Scientist: The target is a CRISPR-associated protein from Methyloligella, possibly one domain of it: MDREEEPTALYIVAFDPAAENDGTLGGADAMKLRPGLYLVRTAASQSRLYHSVKRQARPNSLFVGRLDGDPKFKGMAEGALRWLRQE

The starting design is an antibody Fv: VH: DVQLVESGGGLVQPGGSRKLSCAASGFTFSDHQMHWVRQAPEMGLEWVAYINPSSTTIYYGDTVKGRFTISRDNPKNTLFLQMTSLRSEDTAMYYCARGLRRKGPAPSPIAYWGQGTSVTVSS VL: NIMLTQSPSSLAVSAGERVTMSCKSTQSLQSNISGIDILAWYQQKPGQSPKLLIYWASHRYSGVPDRFTGSGSGTDFTLTINSVQPEDLAVYYCHQYYNGFTFGGGTKLEIK

Predicted complex (target, then binder):
Amino acid sequence: MDREEEPTALYIVAFDPAAENDGTLGGADAMKLRPGLYLVRTAASQSRLYHSVKRQARPNSLFVGRLDGDPKFKGMAEGALRWLRQE
Amino acid sequence: DVQLVESGGGLVQPGGSRKLSCAASGFTFSDHQMHWVRQAPEMGLEWVAYINPSSTTIYYGDTVKGRFTISRDNPKNTLFLQMTSLRSEDTAMYYCARGLRRKGPAPSPIAYWGQGTSVTVSS
Amino acid sequence: NIMLTQSPSSLAVSAGERVTMSCKSTQSLQSNISGIDILAWYQQKPGQSPKLLIYWASHRYSGVPDRFTGSGSGTDFTLTINSVQPEDLAVYYCHQYYNGFTFGGGTKLEIK
Repeated sequence: MDREEEPTALYIVAFDPAAENDGTLGGADAMKLRPGLYLVRTAASQSRLYHSVKRQARPNSLFVGRLDGDPKFKGMAEGALRWLRQE
Repeated sequence: DVQLVESGGGLVQPGGSRKLSCAASGFTFSDHQMHWVRQAPEMGLEWVAYINPSSTTIYYGDTVKGRFTISRDNPKNTLFLQMTSLRSEDTAMYYCARGLRRKGPAPSPIAYWGQGTSVTVSS
Repeated sequence: NIMLTQSPSSLAVSAGERVTMSCKSTQSLQSNISGIDILAWYQQKPGQSPKLLIYWASHRYSGVPDRFTGSGSGTDFTLTINSVQPEDLAVYYCHQYYNGFTFGGGTKLEIK
């Protein structure tokens, strides 16, 4: 039985919405829930993710937290639940 | 141990149809994204199709879009590729393939491949 | 619409030599939120199915010898074999899984 999995974690990333600049922040590994609020699944460490967002968005406030499991949410961007579950 | 076994290949006339099957074992099939990838004789790899676990997200390569249909039967651990309007350039080895990671967000590379089944489109 | 161009298309080297091969993408494969490059490398030996070597541009898949090294970022990527072995005779493909799924045209490695 092959049991190898990509060593990734799910993070929540929050920053001041004004730091969205031209709306180009993101990637294939992220879902914008709303301006300044993202879910990210990545192999990057929490520190690497924090510094990458800090450099890219240059926000006045920044929060990065690793999630223990899938979050619950309501009223977020269309397709967010589908992206999170990838069912 | 992950096993993927393709079947259903063979000789087909141009304009014909053929349905390929892939029997999966050694993992929870219903948790995984699946692909078809093909390789024409003496040529490189060409990605053909993708299907997510629930069959709600499906993508096709530009060269097969509109002619091929990927599907899956999760209770039977089987992936399918229905091919129609076949052309000589569809002649290839067709591989069933699984993504590395279980379902979940973010892209995952193709990691596990079957041995392939050969399709020859010739008049 | 992401295209991958590999070079050279083929090369031949003696065992023990260092080999590099290139993969270039028409678009950046780097997540600008996480900094991760979403590119993989595959080895296909004659008569065999492809095998995953490297993903995230530089992360070796389990069981892959450490003579295989992936490097590069954004649009330019390199696979290096530090001391080529006879069993490394294969075609090597890069693959992007950033948006859609695309393979490069391959680099054929022969051992003199």

How does it sit?

Colleague: Every structure and binding outcome here is computed, not measured. Numbering runs sequentially along each chain; HC and LC mark the antibody's heavy and light chains, and unmarked residues are the target's.

In CDR-L1, LC S31 and LC S34 hydrogen-bond to D29, LC N32 bonds to the backbone of T24 and G26, and LC I33 lies against A30, Y38 and V40. CDR-H3 reaches A28, R41, W83 and L84, CDR-H2 meets E87, and LC W56 covers E6 through T8.

Scientist: HC A106 rests on D29 and R41, and LC S31 bonds to D29. Do HC A106P and LC S31D hurt predicted binding?

Colleague: Yes, badly. No reliable pose emerges. An aspartate facing D29 would likely repel it, though the proline may also strain CDR-H3.

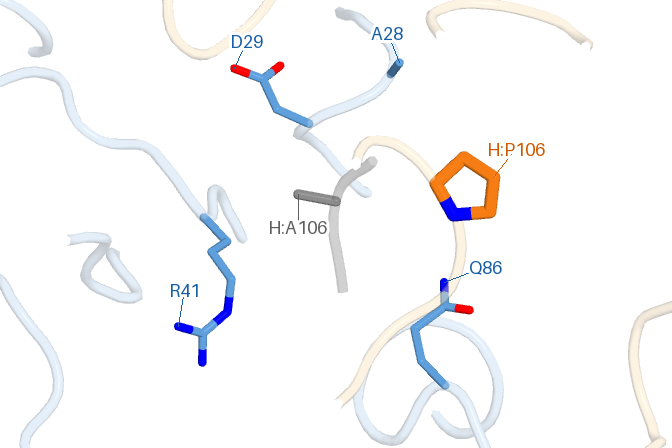
HC A106P overlaid on the parent's pose near A28, D29 and R41, with the old side chain gray, the new orange and target residues blue. The close-ups each come from a single predicted structure, whose polar contacts are dashed; the discussion ignores those that don't recur across predictions.

Scientist: HC S55 has no consistent contact; LC S34 bonds to D29 and touches T42. True or false: HC S55L with LC S34K strengthens predicted binding.

Colleague: False; it gets far weaker, and the placement is uncertain. Lysine complements D29's charge but may not fit the serine's space.

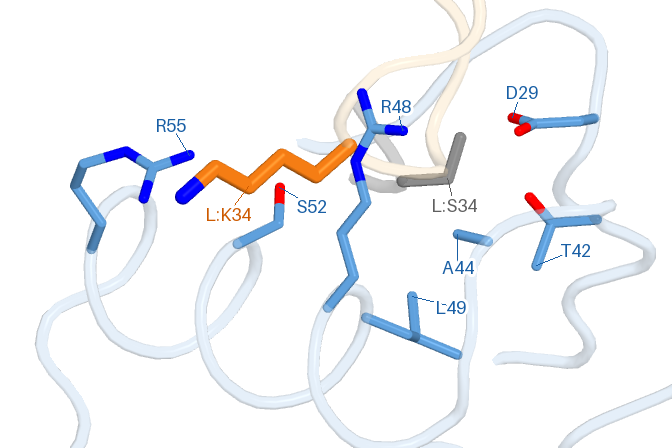
LC S34K overlaid on the parent's pose near D29, T42 and R48.

Scientist: LC I38 grazes A28, and LC H59 has no stable contact. What's the predicted outcome of LC I38Y with LC H59R?

Colleague: An improvement, so this becomes the parent. The tyrosine lies against D29 and hydrogen-bonds to it, while the arginine finds no regular partner. Better coverage of D29 plausibly helps, but the changes aren't separated.

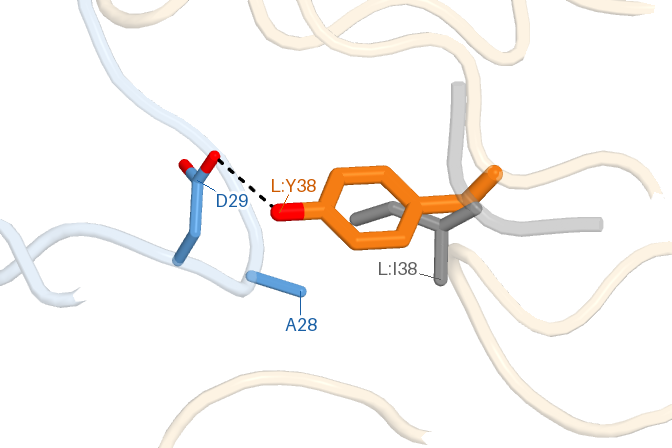
LC I38Y beside A28 and D29.

Scientist: HC P105 sits against R41 and W83, and LC Y98 against G27 and A28. Are HC P105E and LC Y98F tolerated without loss of predicted affinity?

Colleague: No, much is lost, and no convincing pose remains. Proline's ring probably suits W83 better than a flexible acid does, although the missing tyrosine hydroxyl could also matter.

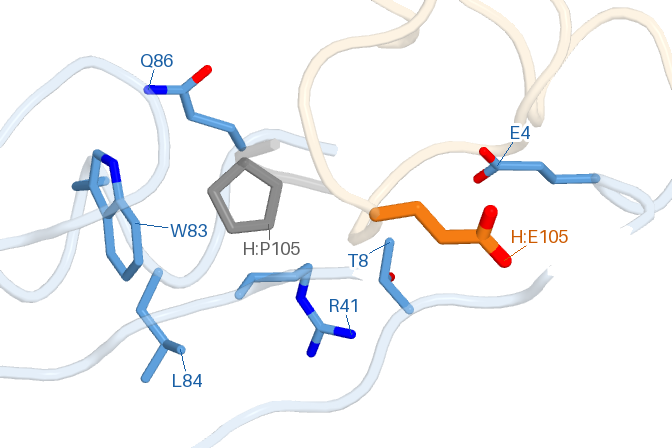
HC P105E overlaid on the parent's pose near R41, W83 and L84.

Scientist: HC P107 covers A28 and D29; LC L39 has no lasting contact. Predict the consequence of HC P107G with LC L39I for target engagement.

Colleague: Probably weaker engagement. The glycine only brushes A28, and the isoleucine gains nothing. Losing the ring likely costs both packing and loop rigidity.

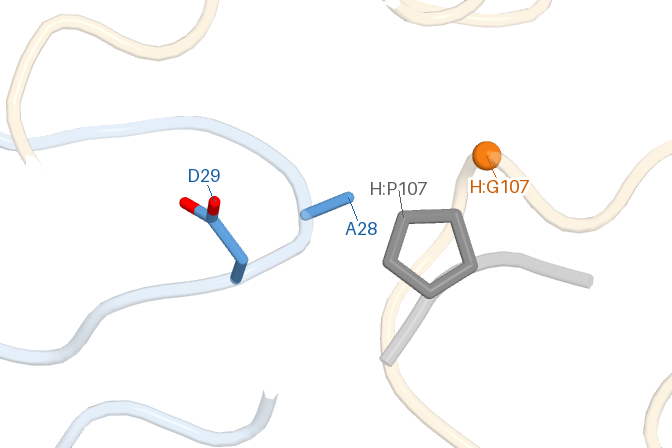
HC P107G beside A28 and D29.

Scientist: LC N32 bonds to the T24 and G26 backbone and touches L25 and Q56; LC S34 bonds to D29. Do LC N32H and LC S34W hurt predicted binding?

Colleague: Yes, severely, leaving no dependable pose. Bulky rings may crowd a loop that relies on short polar side chains.

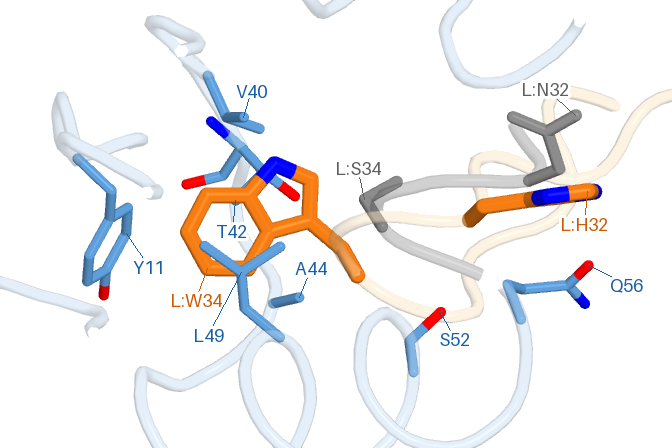
LC S34W and LC N32H overlaid on the parent's pose near T42, S52 and Q56.

Scientist: HC R102 skims D2, and LC N32 holds that target backbone. True or false: HC R102E with LC N32K strengthens predicted binding.

Colleague: False; it weakens. The lysine touches L25 but loses the backbone bonds, the glutamate sits by like-charged E4, and HC R98 loses its salt bridge to D2. Any of these could contribute.

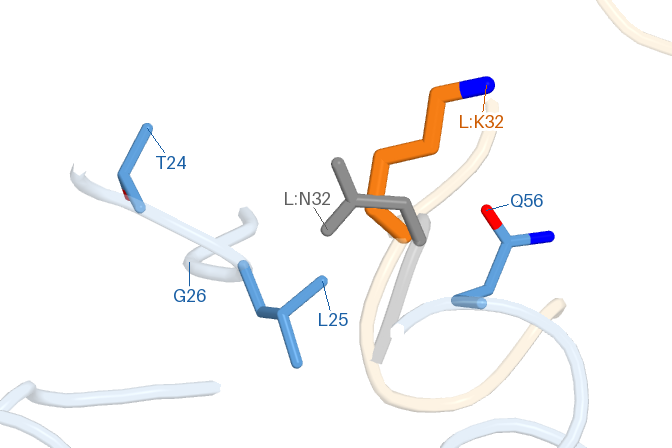
LC N32K beside T24, L25 and G26.

Scientist: Again starting from LC N32 on the target backbone and LC S34 on D29, what's the predicted outcome of LC N32V with LC S34P?

Colleague: A large reduction, with no trustworthy pose. Neither new side chain can hydrogen-bond, which probably loosens CDR-L1.

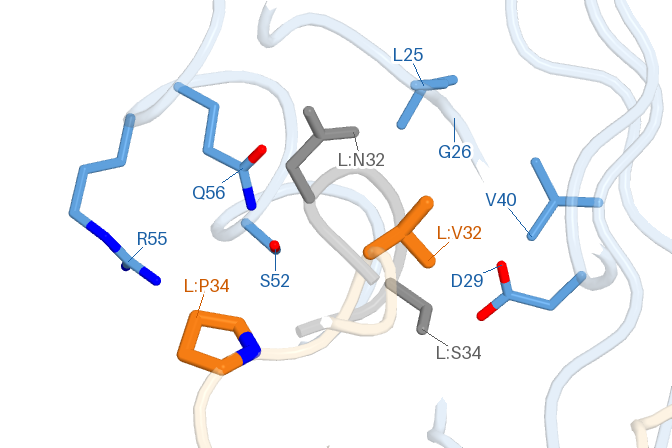
LC N32V and LC S34P near L25, G26 and D29.

Scientist: LC Y38 bonds to D29, and LC N32 to T24 and G26. Are LC N32I and LC Y38N tolerated without loss of predicted affinity?

Colleague: No, it falls steeply, and the pose is unresolved. Isoleucine lacks the amide for those backbone bonds, and asparagine may be too short to replace the tyrosine.

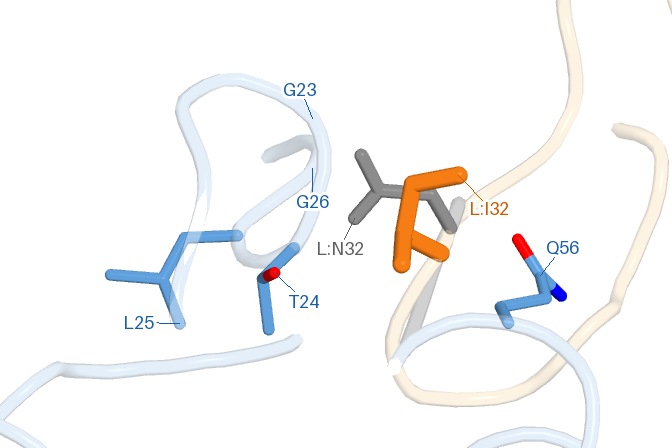
LC N32I near T24, L25 and G26.

Scientist: HC G99 has no steady partner, and HC A106 leans on R41. Predict the consequence of HC G99A with HC A106G for engagement.

Colleague: Probably stronger engagement, and this is the new parent. The alanine makes no regular contact, and the glycine just grazes A28, D29 and W83. The contacts don't explain the gain; CDR-H3 may simply adopt a better shape.

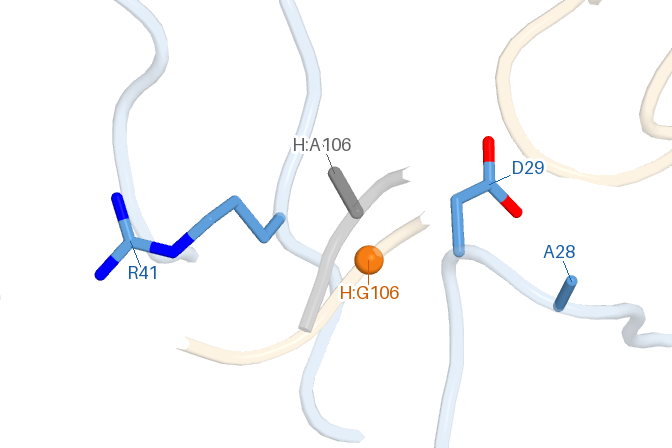
HC A106G beside A28, D29 and R41.

Scientist: LC S34 bonds to D29, and LC Y61 brushes D2 and R3. Do LC S34P and LC Y61K hurt predicted binding?

Colleague: Yes, greatly, with no credible pose. Proline removes the hydroxyl and constrains the backbone, making it the likelier cause, though it isn't isolated.

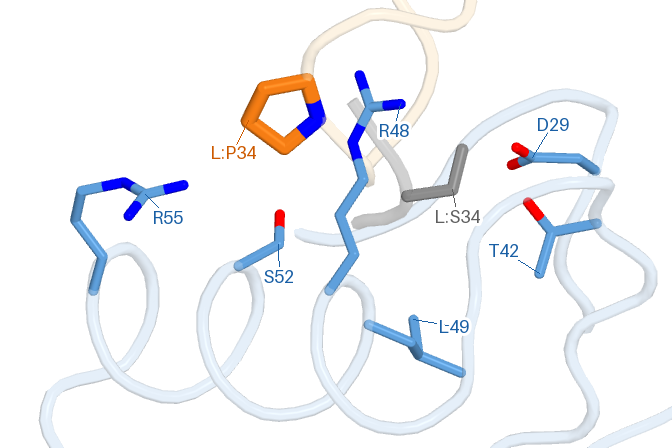
LC S34P overlaid on the parent's pose near D29 and T42.

Scientist: HC Y112 hydrogen-bonds to D2, and LC Y38 to D29. True or false: HC Y112L with LC Y38F strengthens predicted binding.

Colleague: False; it is essentially unchanged, and the parent stays. Both tyrosines' bonds disappear, but the phenylalanine still lies against D29. That suggests the ring matters more than the hydroxyl at LC 38.

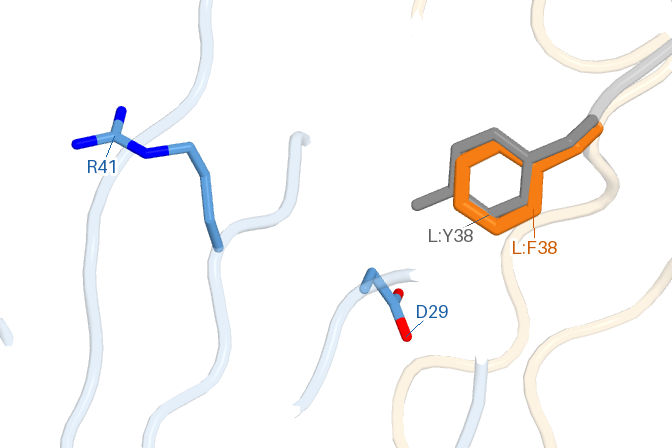
LC Y38F beside D29 and R41.

Scientist: In this parent LC R59 forms a salt bridge with E6, and LC S34 bonds to D29. What's the predicted outcome of LC S34A with LC R59N?

Colleague: A sharp reduction, without a settled pose. Alanine should fit, so small size alone may not suffice at LC 34, but losing the arginine's charge could also be responsible.

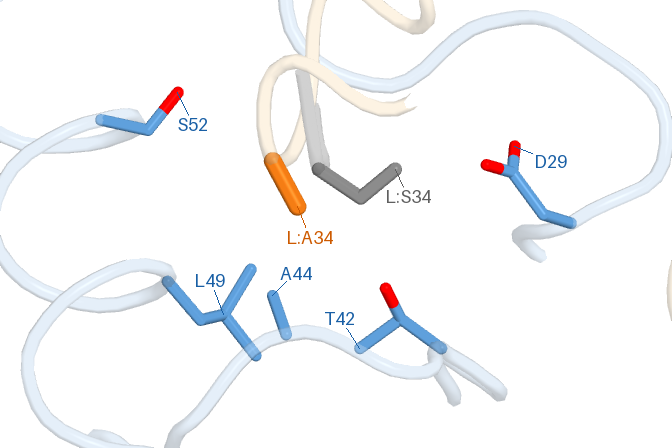
LC S34A near D29, T42 and A44.

Scientist: HC R101 sits near like-charged R41, and framework residue LC Y55 grazes E6. Are HC R101D and LC Y55N tolerated without loss of predicted affinity?

Colleague: Yes, it even improves, and both carry forward. The aspartate brushes P7, the asparagine has no stable contact, and LC S34 regains T42. Relieving repulsion with R41 is a plausible reason, though the changes come together.

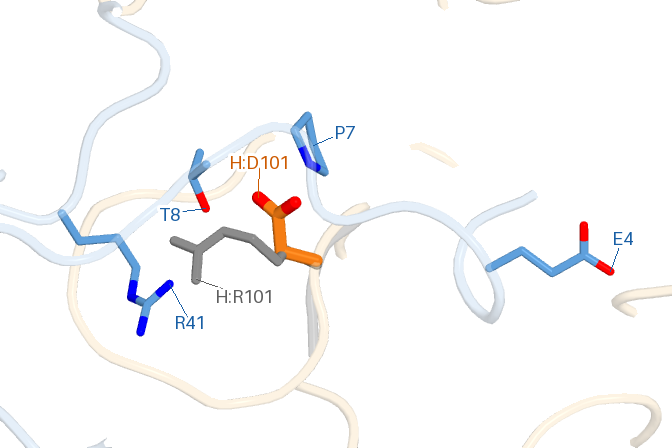
HC R101D near P7, T8 and R41.

Scientist: HC G106 lightly touches A28, D29 and W83, and LC G35 skims S52. Predict the consequence of HC G106L with LC G35S for engagement.

Colleague: Probably weaker engagement. The leucine presses on A28 and D29, and the serine bonds to R48, S52 and R55. But HC P107 and LC S34 both let go of D29, so the added bulk seems to displace more useful contacts.

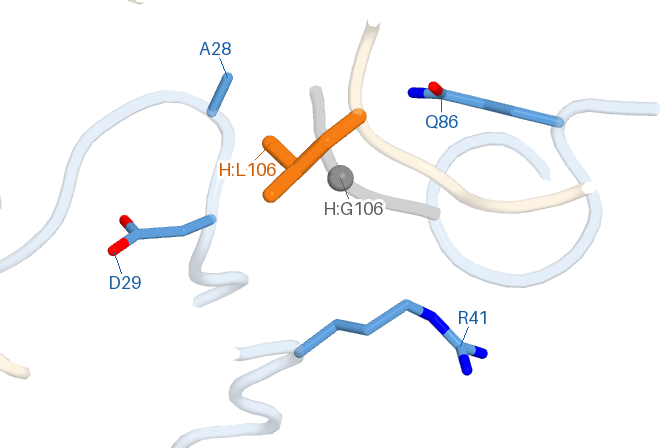
HC G106L beside A28, D29 and R41.

Scientist: HC P107 covers A28 and D29, and LC G35 still skims S52. Do HC P107V and LC G35T hurt predicted binding?

Colleague: Yes. The valine hardly reaches D29. The threonine bonds to R48, while LC S34 loses D29 and T42. As with serine, a side chain at LC 35 may pull its neighbour out of place.

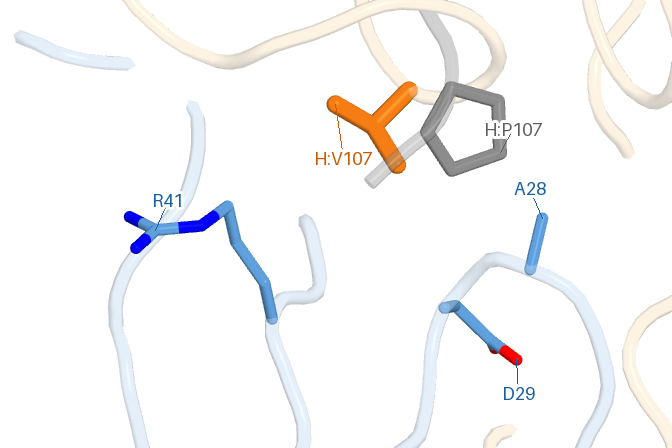
HC P107V beside A28, D29 and R41.

Scientist: HC P53 rests on E87, and HC G106 brushes A28, D29 and W83. True or false: HC P53R with HC G106I strengthens predicted binding.

Colleague: False; it weakens. The arginine keeps E87 and bonds to the Q86 backbone, and the isoleucine meets D29 and R41. HC P107 again loses D29, suggesting that bulk at HC 106 crowds it away.

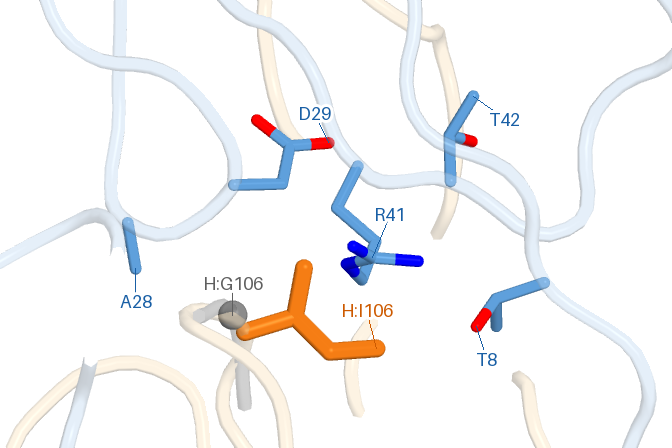
HC G106I beside A28, D29 and R41.

Scientist: LC S34 engages D29 and T42, and LC I36 touches A44. What's the predicted outcome of LC S34K with LC I36M?

Colleague: A large reduction, with no reliable pose. This echoes the earlier variant with LC S34K, pointing to the lysine without clearing the methionine.

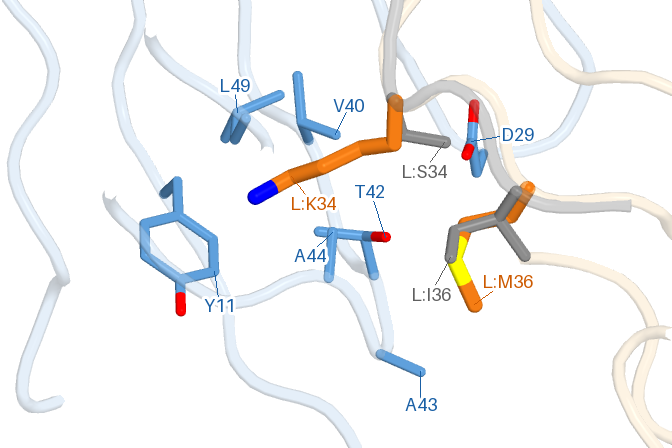
LC S34K and LC I36M overlaid on the parent's pose near D29, T42 and A44.

Scientist: Which design comes out best overall?

Colleague: The one carrying HC G99A, HC R101D, HC A106G, LC I38Y, LC Y55N and LC H59R. It has a confidently modelled interface and far better predicted binding than the start: VH: DVQLVESGGGLVQPGGSRKLSCAASGFTFSDHQMHWVRQAPEMGLEWVAYINPSSTTIYYGDTVKGRFTISRDNPKNTLFLQMTSLRSEDTAMYYCARALDRKGPGPSPIAYWGQGTSVTVSS VL: NIMLTQSPSSLAVSAGERVTMSCKSTQSLQSNISGIDYLAWYQQKPGQSPKLLINWASRRYSGVPDRFTGSGSGTDFTLTINSVQPEDLAVYYCHQYYNGFTFGGGTKLEIK

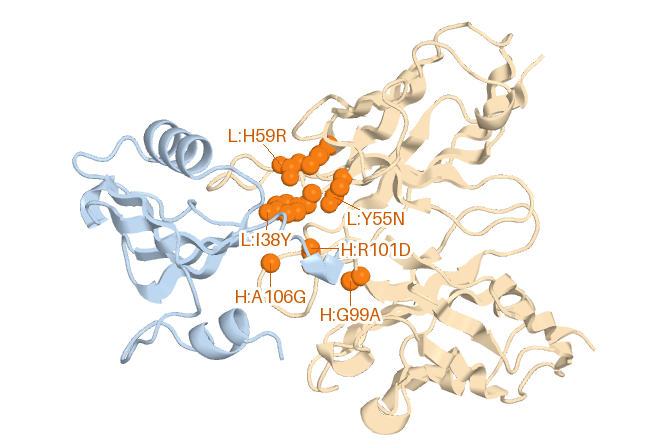
The final complex, with the target pale blue, the binder pale orange and side chains that differ from the start as orange spheres.

Scientist: What does this target want from a binder?

Colleague: The predictions favor short polar side chains in CDR-L1: serines at LC 31 and LC 34 for D29, and asparagine at LC 32 for the T24 and G26 backbone. They favor an aromatic ring at LC 38 against D29. The best design also keeps hydrophobic LC I33 against L25, A30, Y38 and V40, LC W56 against P7, T8 and A43, and LC Y98 against G27 and A28.

In CDR-H3 they favor prolines at HC 105, against R41, W83 and L84, and HC 107, against A28 and D29, with glycine between them. Because changes come in pairs, these preferences are inferred. The predictions argue against replacing LC N32 or LC S34, adding bulk at HC 106 or LC 35, facing D29 or R41 with like charge, and gaining new hydrogen bonds at the expense of the serine's hold on D29.